Biochemist: The target is a bacterial YCII-related domain-containing protein, possibly just one domain of it, and the design is an 88-residue minibinder.

Target sequence: MPEYAIVYHNAKMPDTPEEGAAHRQNWQEWIDGLGDAIVNPGTPFGPSKIVSSDGVSDATPNGLKGFAIVKAADFEEAIEIAKGDPYLRFGAVEVAELMKMG

Starting binder: GVKIEINLIHPPGENFVNIQFRYEKDGRSLFVTLEMELSGELVEVNGEKVPVDKEKLKEKIKKKIESAKKKGRSEEYIEALKEILKRV

Backbone model:
Amino acid sequence: MPEYAIVYHNAKMPDTPEEGAAHRQNWQEWIDGLGDAIVNPGTPFGPSKIVSSDGVSDATPNGLKGFAIVKAADFEEAIEIAKGDPYLRFGAVEVAELMKMG
Amino acid sequence: GVKIEINLIHPPGENFVNIQFRYEKDGRSLFVTLEMELSGELVEVNGEKVPVDKEKLKEKIKKKIESAKKKGRSEEYIEALKEILKRV
Repeated sequence: MPEYAIVYHNAKMPDTPEEGAAHRQNWQEWIDGLGDAIVNPGTPFGPSKIVSSDGVSDATPNGLKGFAIVKAADFEEAIEIAKGDPYLRFGAVEVAELMKMG
Repeated sequence: GVKIEINLIHPPGENFVNIQFRYEKDGRSLFVTLEMELSGELVEVNGEKVPVDKEKLKEKIKKKIESAKKKGRSEEYIEALKEILKRV
């Protein structure tokens, strides 16, 4: 079954610590509900930088904040999974298939 | 057999830790995740030291089992929680 990365971009901060805790709980419940469709629940990233031949810069607005890897029958199903992500209240996610080279 | 792996994620400056249990049985795997307050004590879980209170960890897993049953989560997910609880 194909695998898809859900990559978390920059997001606005929760308004309160309580909203932040509720979001983390909602995210954990979302992960739990996906069951064995979760290939890797990922990890949050610290601050990110863009490195190019022109130099080093901060990554905004599409900085990397974390990832998860899910399996889905196709890209459309992976998109439907991502639409349920509680992160969408705060920012955007990017979905891409993990391609096998060869 | 059953294989359980533990990953601890402690966001800098926070007083909590995220615990990821990777449960593997018969070539299938799934994850159980928990958020818990850091403790000054270490509990040994499956041969690894985890910086949380043992009795609070047991209680949280038991509550997660009851919630999983109430929400109709898969039998595999509930079994994973029970196997993790045995190792606490």

Where is the site?

Structural biologist: It spans a helical stretch of the target, including R24, W27, Q28 and D32, and the following loop from G35 to P44. All structures and binding outcomes here are computed, not measured.

Biochemist: Each trial alters the reference, meaning the best binder so far. What happens in trial 1, with I to R at position 9 and N to M at position 18?

Structural biologist: Binder I9, on the first strand, rests against target T43 and P44, and N18, on the second, hydrogen-bonds to target Q28. The variant scores far below the reference and has no reliable pose. A charge at a packing site or a lost polar amide could be responsible.

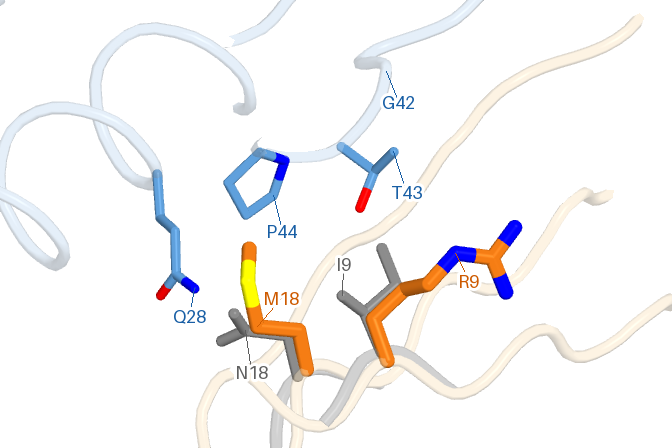
I to R at position 9 and N to M at position 18, with old side chains gray, new ones orange, and target Q28, G42, T43 and P44 blue. In every panel, a dashed line is a polar contact in that particular model; some don't hold up in repeat predictions, and the text doesn't count them.

Biochemist: Trial 2 has V to L at position 17 and T to S at position 33.

Structural biologist: Binder V17 has no consistent target contact, while T33, on the third strand, grazes target Q28 and D32. This is a poorer predicted binder. Its placement is uncertain, and I cannot separate the two replacements.

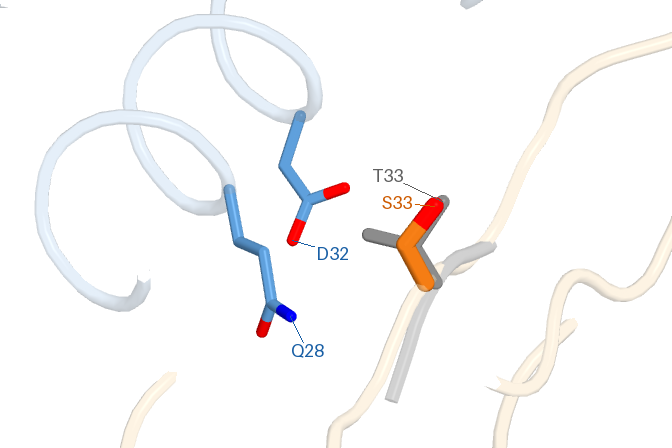
T to S at position 33, near target Q28 and D32.

Biochemist: And trial 3, T to A at position 33 alone?

Structural biologist: Trimming that lightly touching threonine makes the design less likely to bind, by the model. No dependable pose emerges. Its hydroxyl may matter, or its branched shape, which suits strands.

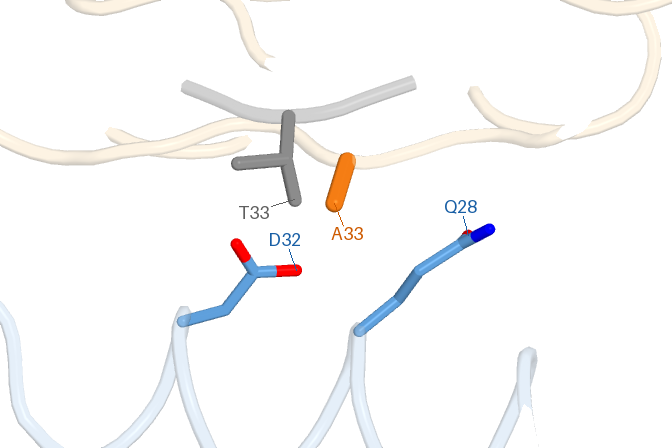
T to A at position 33, beside target Q28 and D32.

Biochemist: Trial 4 combines F to L at position 16 with E to G at position 35.

Structural biologist: Both original strand residues lie against target R24, and the glutamate forms a salt bridge with it. The variant underperforms badly in silico, with no settled pose. It may lose support around that arginine, and glycine may also loosen the strand.

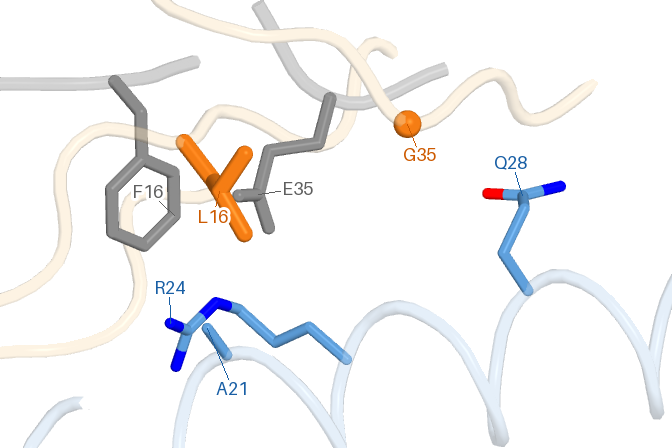
F to L at position 16 and E to G at position 35, with target A21, R24 and Q28.

Biochemist: What about trial 5, F to E at position 16 and Y to L at position 77?

Structural biologist: Binder F16 touches target R24, and Y77, on the second helix, packs against and hydrogen-bonds to target D32. A much weaker binder is expected. The pose is unreliable, though leucine cannot supply tyrosine's hydrogen bond, which may contribute.

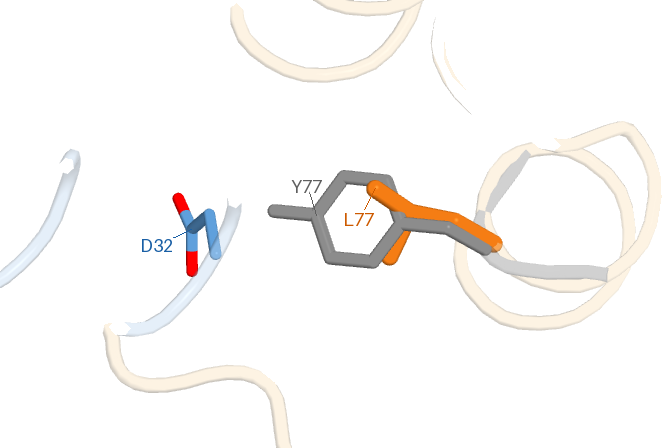
Y to L at position 77, overlaid on the reference pose beside target D32.

Biochemist: Trial 6 makes F to Q at position 31 and R to W at position 73.

Structural biologist: Binder F31, on the third strand, sits against target I38, N40 and P41, while R73, in a binder loop, hydrogen-bonds to the backbone of target E29. The pair scores far below the reference and cannot be placed confidently. Losing the ring against the target loop is one plausible cause.

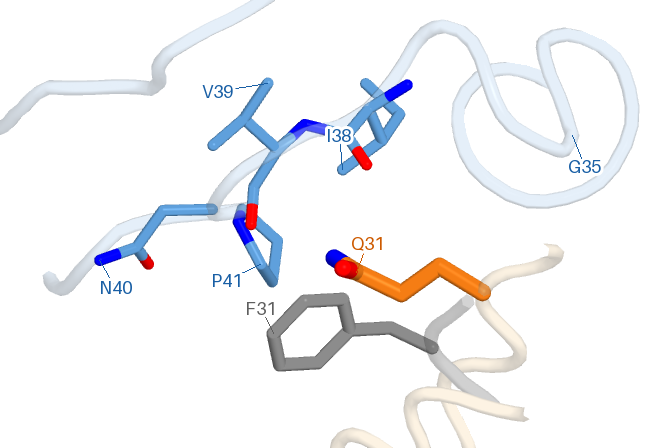
F to Q at position 31, with target I38, V39, N40 and P41.

Biochemist: Trial 7 has Q to R at position 20 and K to E at position 71.

Structural biologist: Binder Q20, on the second strand, touches target P41 and hydrogen-bonds to the backbone of target G42. K71, on the binder's first helix, forms a salt bridge with target E29. By the model, binding is far less likely. The pose is unresolved, but glutamate could repel target E29, and arginine may fit poorly against the loop.

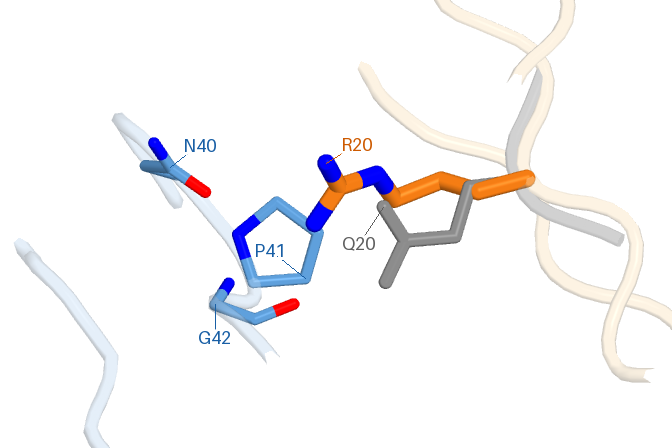
Q to R at position 20, overlaid on the reference pose near target N40, P41 and G42.

Biochemist: Trial 8 is E to F at position 35.

Structural biologist: That gives up the salt bridge to target R24. The design outperforms the reference in silico and takes its place. Binder F35 lies against target R24, W27 and Q28, and there is a backbone hydrogen bond with that glutamine. Target Q28 also gains packing from binder K64 but loses its bond to binder N18. Broader coverage of the helix probably outweighs the lost polar contacts.

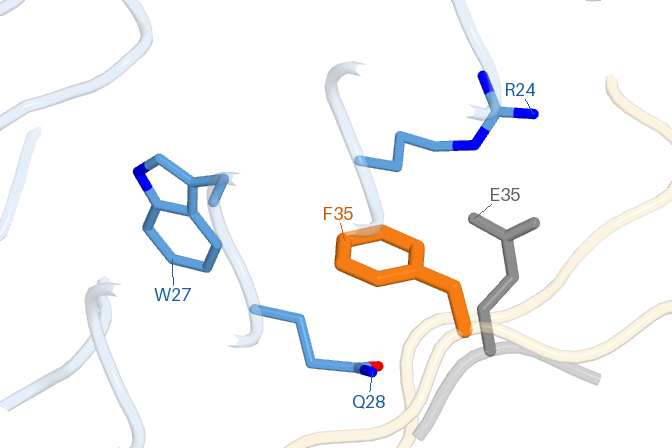
E to F at position 35, with target R24, W27 and Q28.

Biochemist: Trial 9 brings Q to Y at position 20 and T to Y at position 33.

Structural biologist: Binder Q20 still meets target P41 and G42, and binder T33 brushes target Q28, I31 and D32. The result is a far poorer predicted binder, without a trustworthy pose. Two bulky rings may crowd the interface.

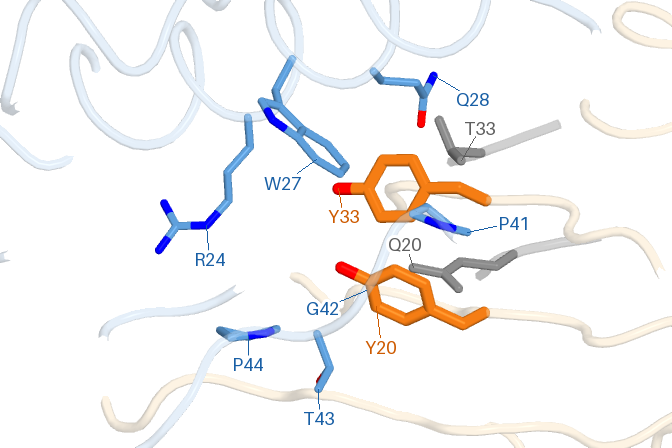
Q to Y at position 20 and T to Y at position 33, with target residues including W27, Q28, P41 and G42.

Biochemist: And trial 10, F to M at position 31 with F to W at position 35?

Structural biologist: Binder F31 covers target I38, N40 and P41, and binder F35 covers target R24, W27 and Q28. The variant scores far below the reference, and its placement is unclear. Methionine lacks a flat face and tryptophan may be too large here, but neither is tested alone.

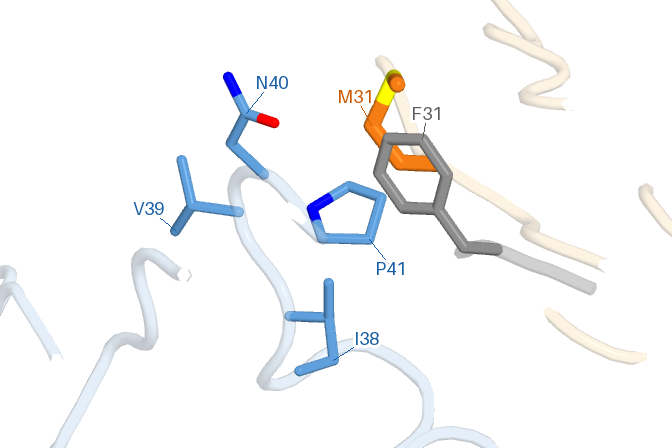
F to M at position 31, beside target I38, V39, N40 and P41.

Biochemist: Trial 11 is F to Y at position 16.

Structural biologist: The original ring leans on target R24. The design scores about level with the reference, which is retained. Tyrosine makes the same contact, so its hydroxyl seems to add little.

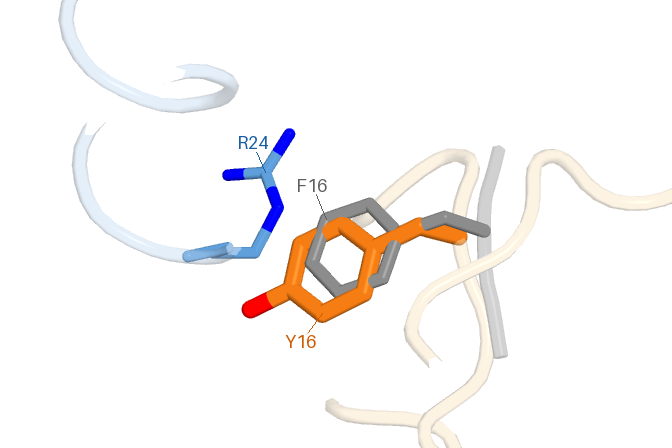
F to Y at position 16, next to target R24.

Biochemist: What about trial 12, L to K at position 30?

Structural biologist: Binder L30, on the third strand, only skims target G35 and D36. The variant is expected to be a much weaker binder. It has no reliable pose despite the nearby acid, and such light contacts do not explain so large a drop.

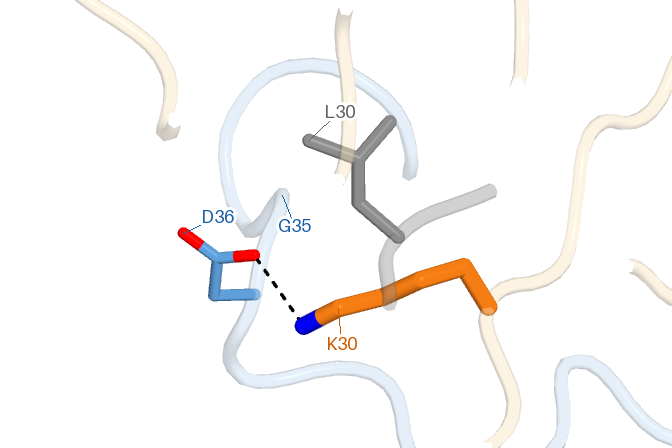
L to K at position 30, near target G35 and D36.

Biochemist: Trial 13 takes F to E at position 16 by itself.

Structural biologist: This removes the ring lying on target R24, and the design underperforms in silico. The glutamate forms a salt bridge with that arginine, and binder T33 reaches target P41. However, binder K64 leaves target Q28, and binder R73 loses a salt bridge with target E29. Since tyrosine is tolerated, aromatic packing seems more useful here than charge pairing.

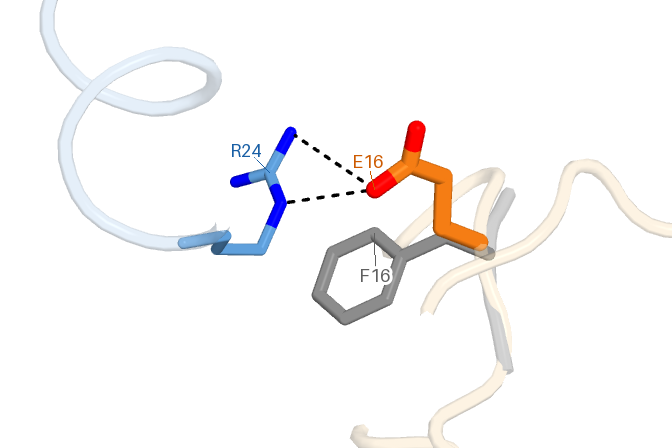
F to E at position 16, with target R24.

Biochemist: Trial 14 pairs F to A at position 31 with K to E at position 71.

Structural biologist: The phenylalanine contacts target I38, N40 and P41, and the lysine pairs with target E29. This is a poorer predicted binder whose pose is uncertain. Lost packing and charge repulsion are both plausible.

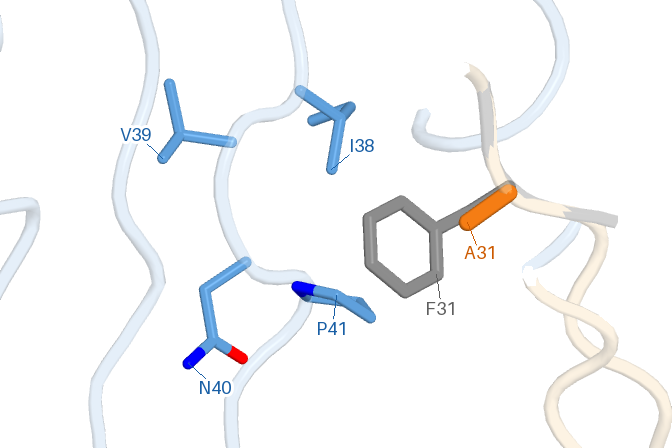
F to A at position 31, overlaid on the reference pose with target I38, V39, N40 and P41.

Biochemist: Trial 15 has L to D at position 34 and S to F at position 67.

Structural biologist: Binder L34, on the third strand, grazes target Q28, and S67, on the first helix, has no persistent target contact. The design scores far above the reference, and both replacements carry forward. Binder D34 packs against target Q28, and binder F67 covers target D32 and G33. Binder T33 gains hydrogen bonds with target Q28, and binder L30 settles against target D36. These gains probably outweigh the contacts that binder Q20, R28 and F31 lose with target P41, D36 and I38, respectively. Neither replacement can take sole credit.

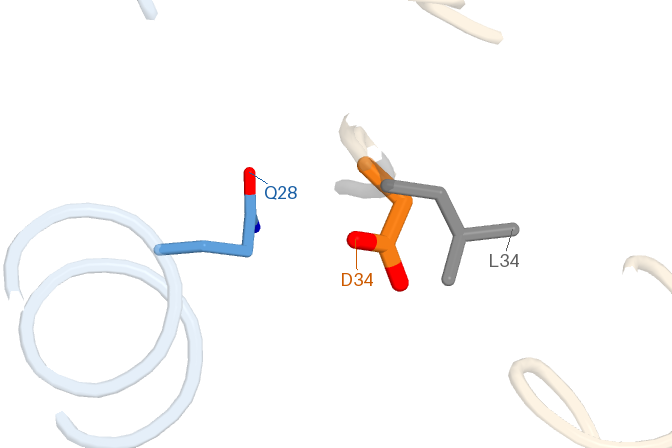
L to D at position 34, beside target Q28.

Biochemist: Trial 16 makes L to F at position 30 and K to H at position 64.

Structural biologist: Binder L30 rests on target D36, and K64, on the first helix, forms a salt bridge with target D32. The variant is far less likely to bind, by the model. Phenylalanine keeps the leucine's contact, but histidine only brushes target Q28 and D32. Hydrogen bonds from binder T33 to target Q28 and binder S74 to target D36 also disappear. The missing salt bridge is a likely contributor, though the larger ring could share the blame.

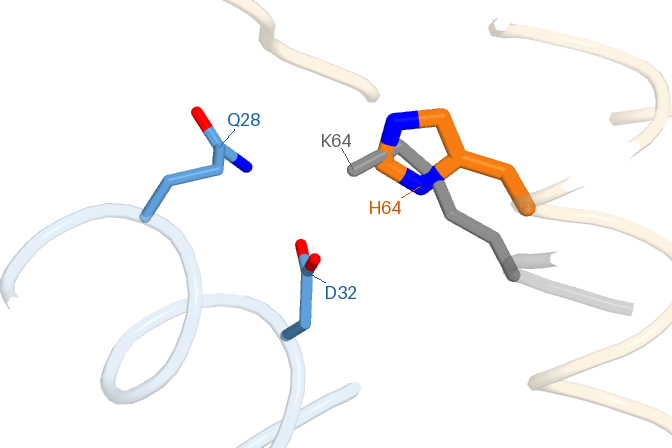
K to H at position 64, with target Q28 and D32.

Biochemist: And trial 17, F to W at position 31 with R to F at position 73?

Structural biologist: Binder F31 now touches target V39, N40 and P41, and binder R73 hydrogen-bonds to the backbone of target G33. This is a better predicted binder and becomes the reference. Tryptophan keeps the packing with target P41 and hydrogen-bonds to the backbone of target V39, while binder F73 lies over target G33 and G35. Either could help: the indole adds a donor that phenylalanine lacks, and glycines let a ring approach the backbone.

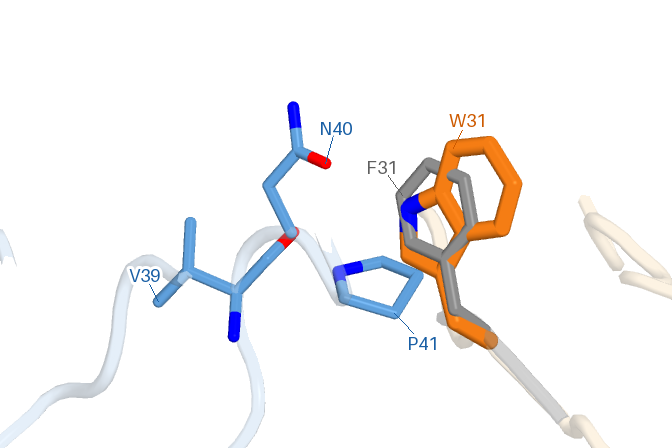
F to W at position 31, with target V39, N40 and P41.

Biochemist: Trial 18 has D to I at position 34 and S to N at position 39.

Structural biologist: Binder D34 sits against target Q28, while S39, in a binder loop, has no regular target partner. The variant underperforms in silico. Isoleucine hardly reaches the glutamine, and asparagine finds no steady contact. Binder T33 loses a hydrogen bond to target Q28 and shifts from target P41 to I31, while binder F35 leaves target R24. Regained contacts, binder Q20 with target P41 and a backbone bond between binder F35 and target Q28, apparently do not compensate.

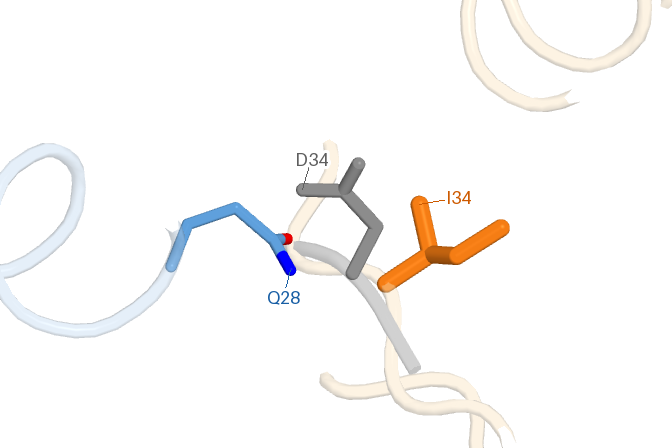
D to I at position 34, near target Q28.

Biochemist: Which design comes out best overall?

Structural biologist: The one from trial 17, expected to be a much stronger binder than the start. It carries F to W at position 31, L to D at position 34, E to F at position 35, S to F at position 67 and R to F at position 73.

Final binder: GVKIEINLIHPPGENFVNIQFRYEKDGRSLWVTDFMELSGELVEVNGEKVPVDKEKLKEKIKKKIEFAKKKGFSEEYIEALKEILKRV

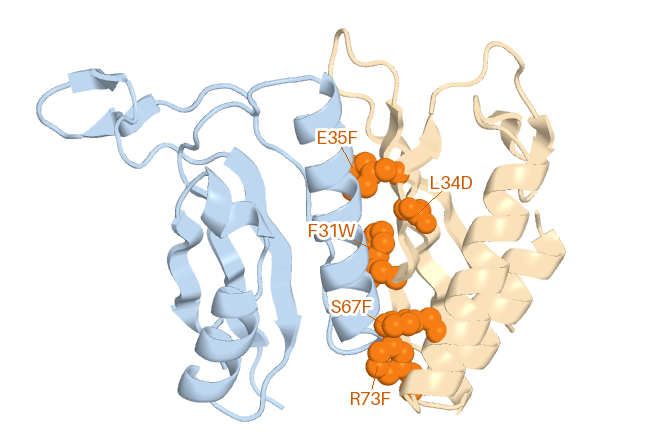
The final complex, with the target pale blue, the binder pale orange and side chains that differ from the start as orange spheres.

Biochemist: So what does this target want from a binder?

Structural biologist: The predictions favor aromatic packing supported by well-placed polar groups. Against the target helix, they favor binder F or Y at 16, F at 35, T at 33 for hydrogen bonding, and K at 64 opposite target D32. Along the target loop, the binder keeps aliphatic I9 and L30, polar Q20 and S74, and aromatic Y77. Binder D34 with F67, and W31 with F73, are favored as pairs.

They disfavor trading the ring at binder position 16 for glutamate, or placing lysine at 30 or alanine at 33. More tentatively, because these come with other replacements, avoid nonaromatic residues at 31, glycine or tryptophan at 35, larger side chains at 20, histidine at 64 and an acid at 71.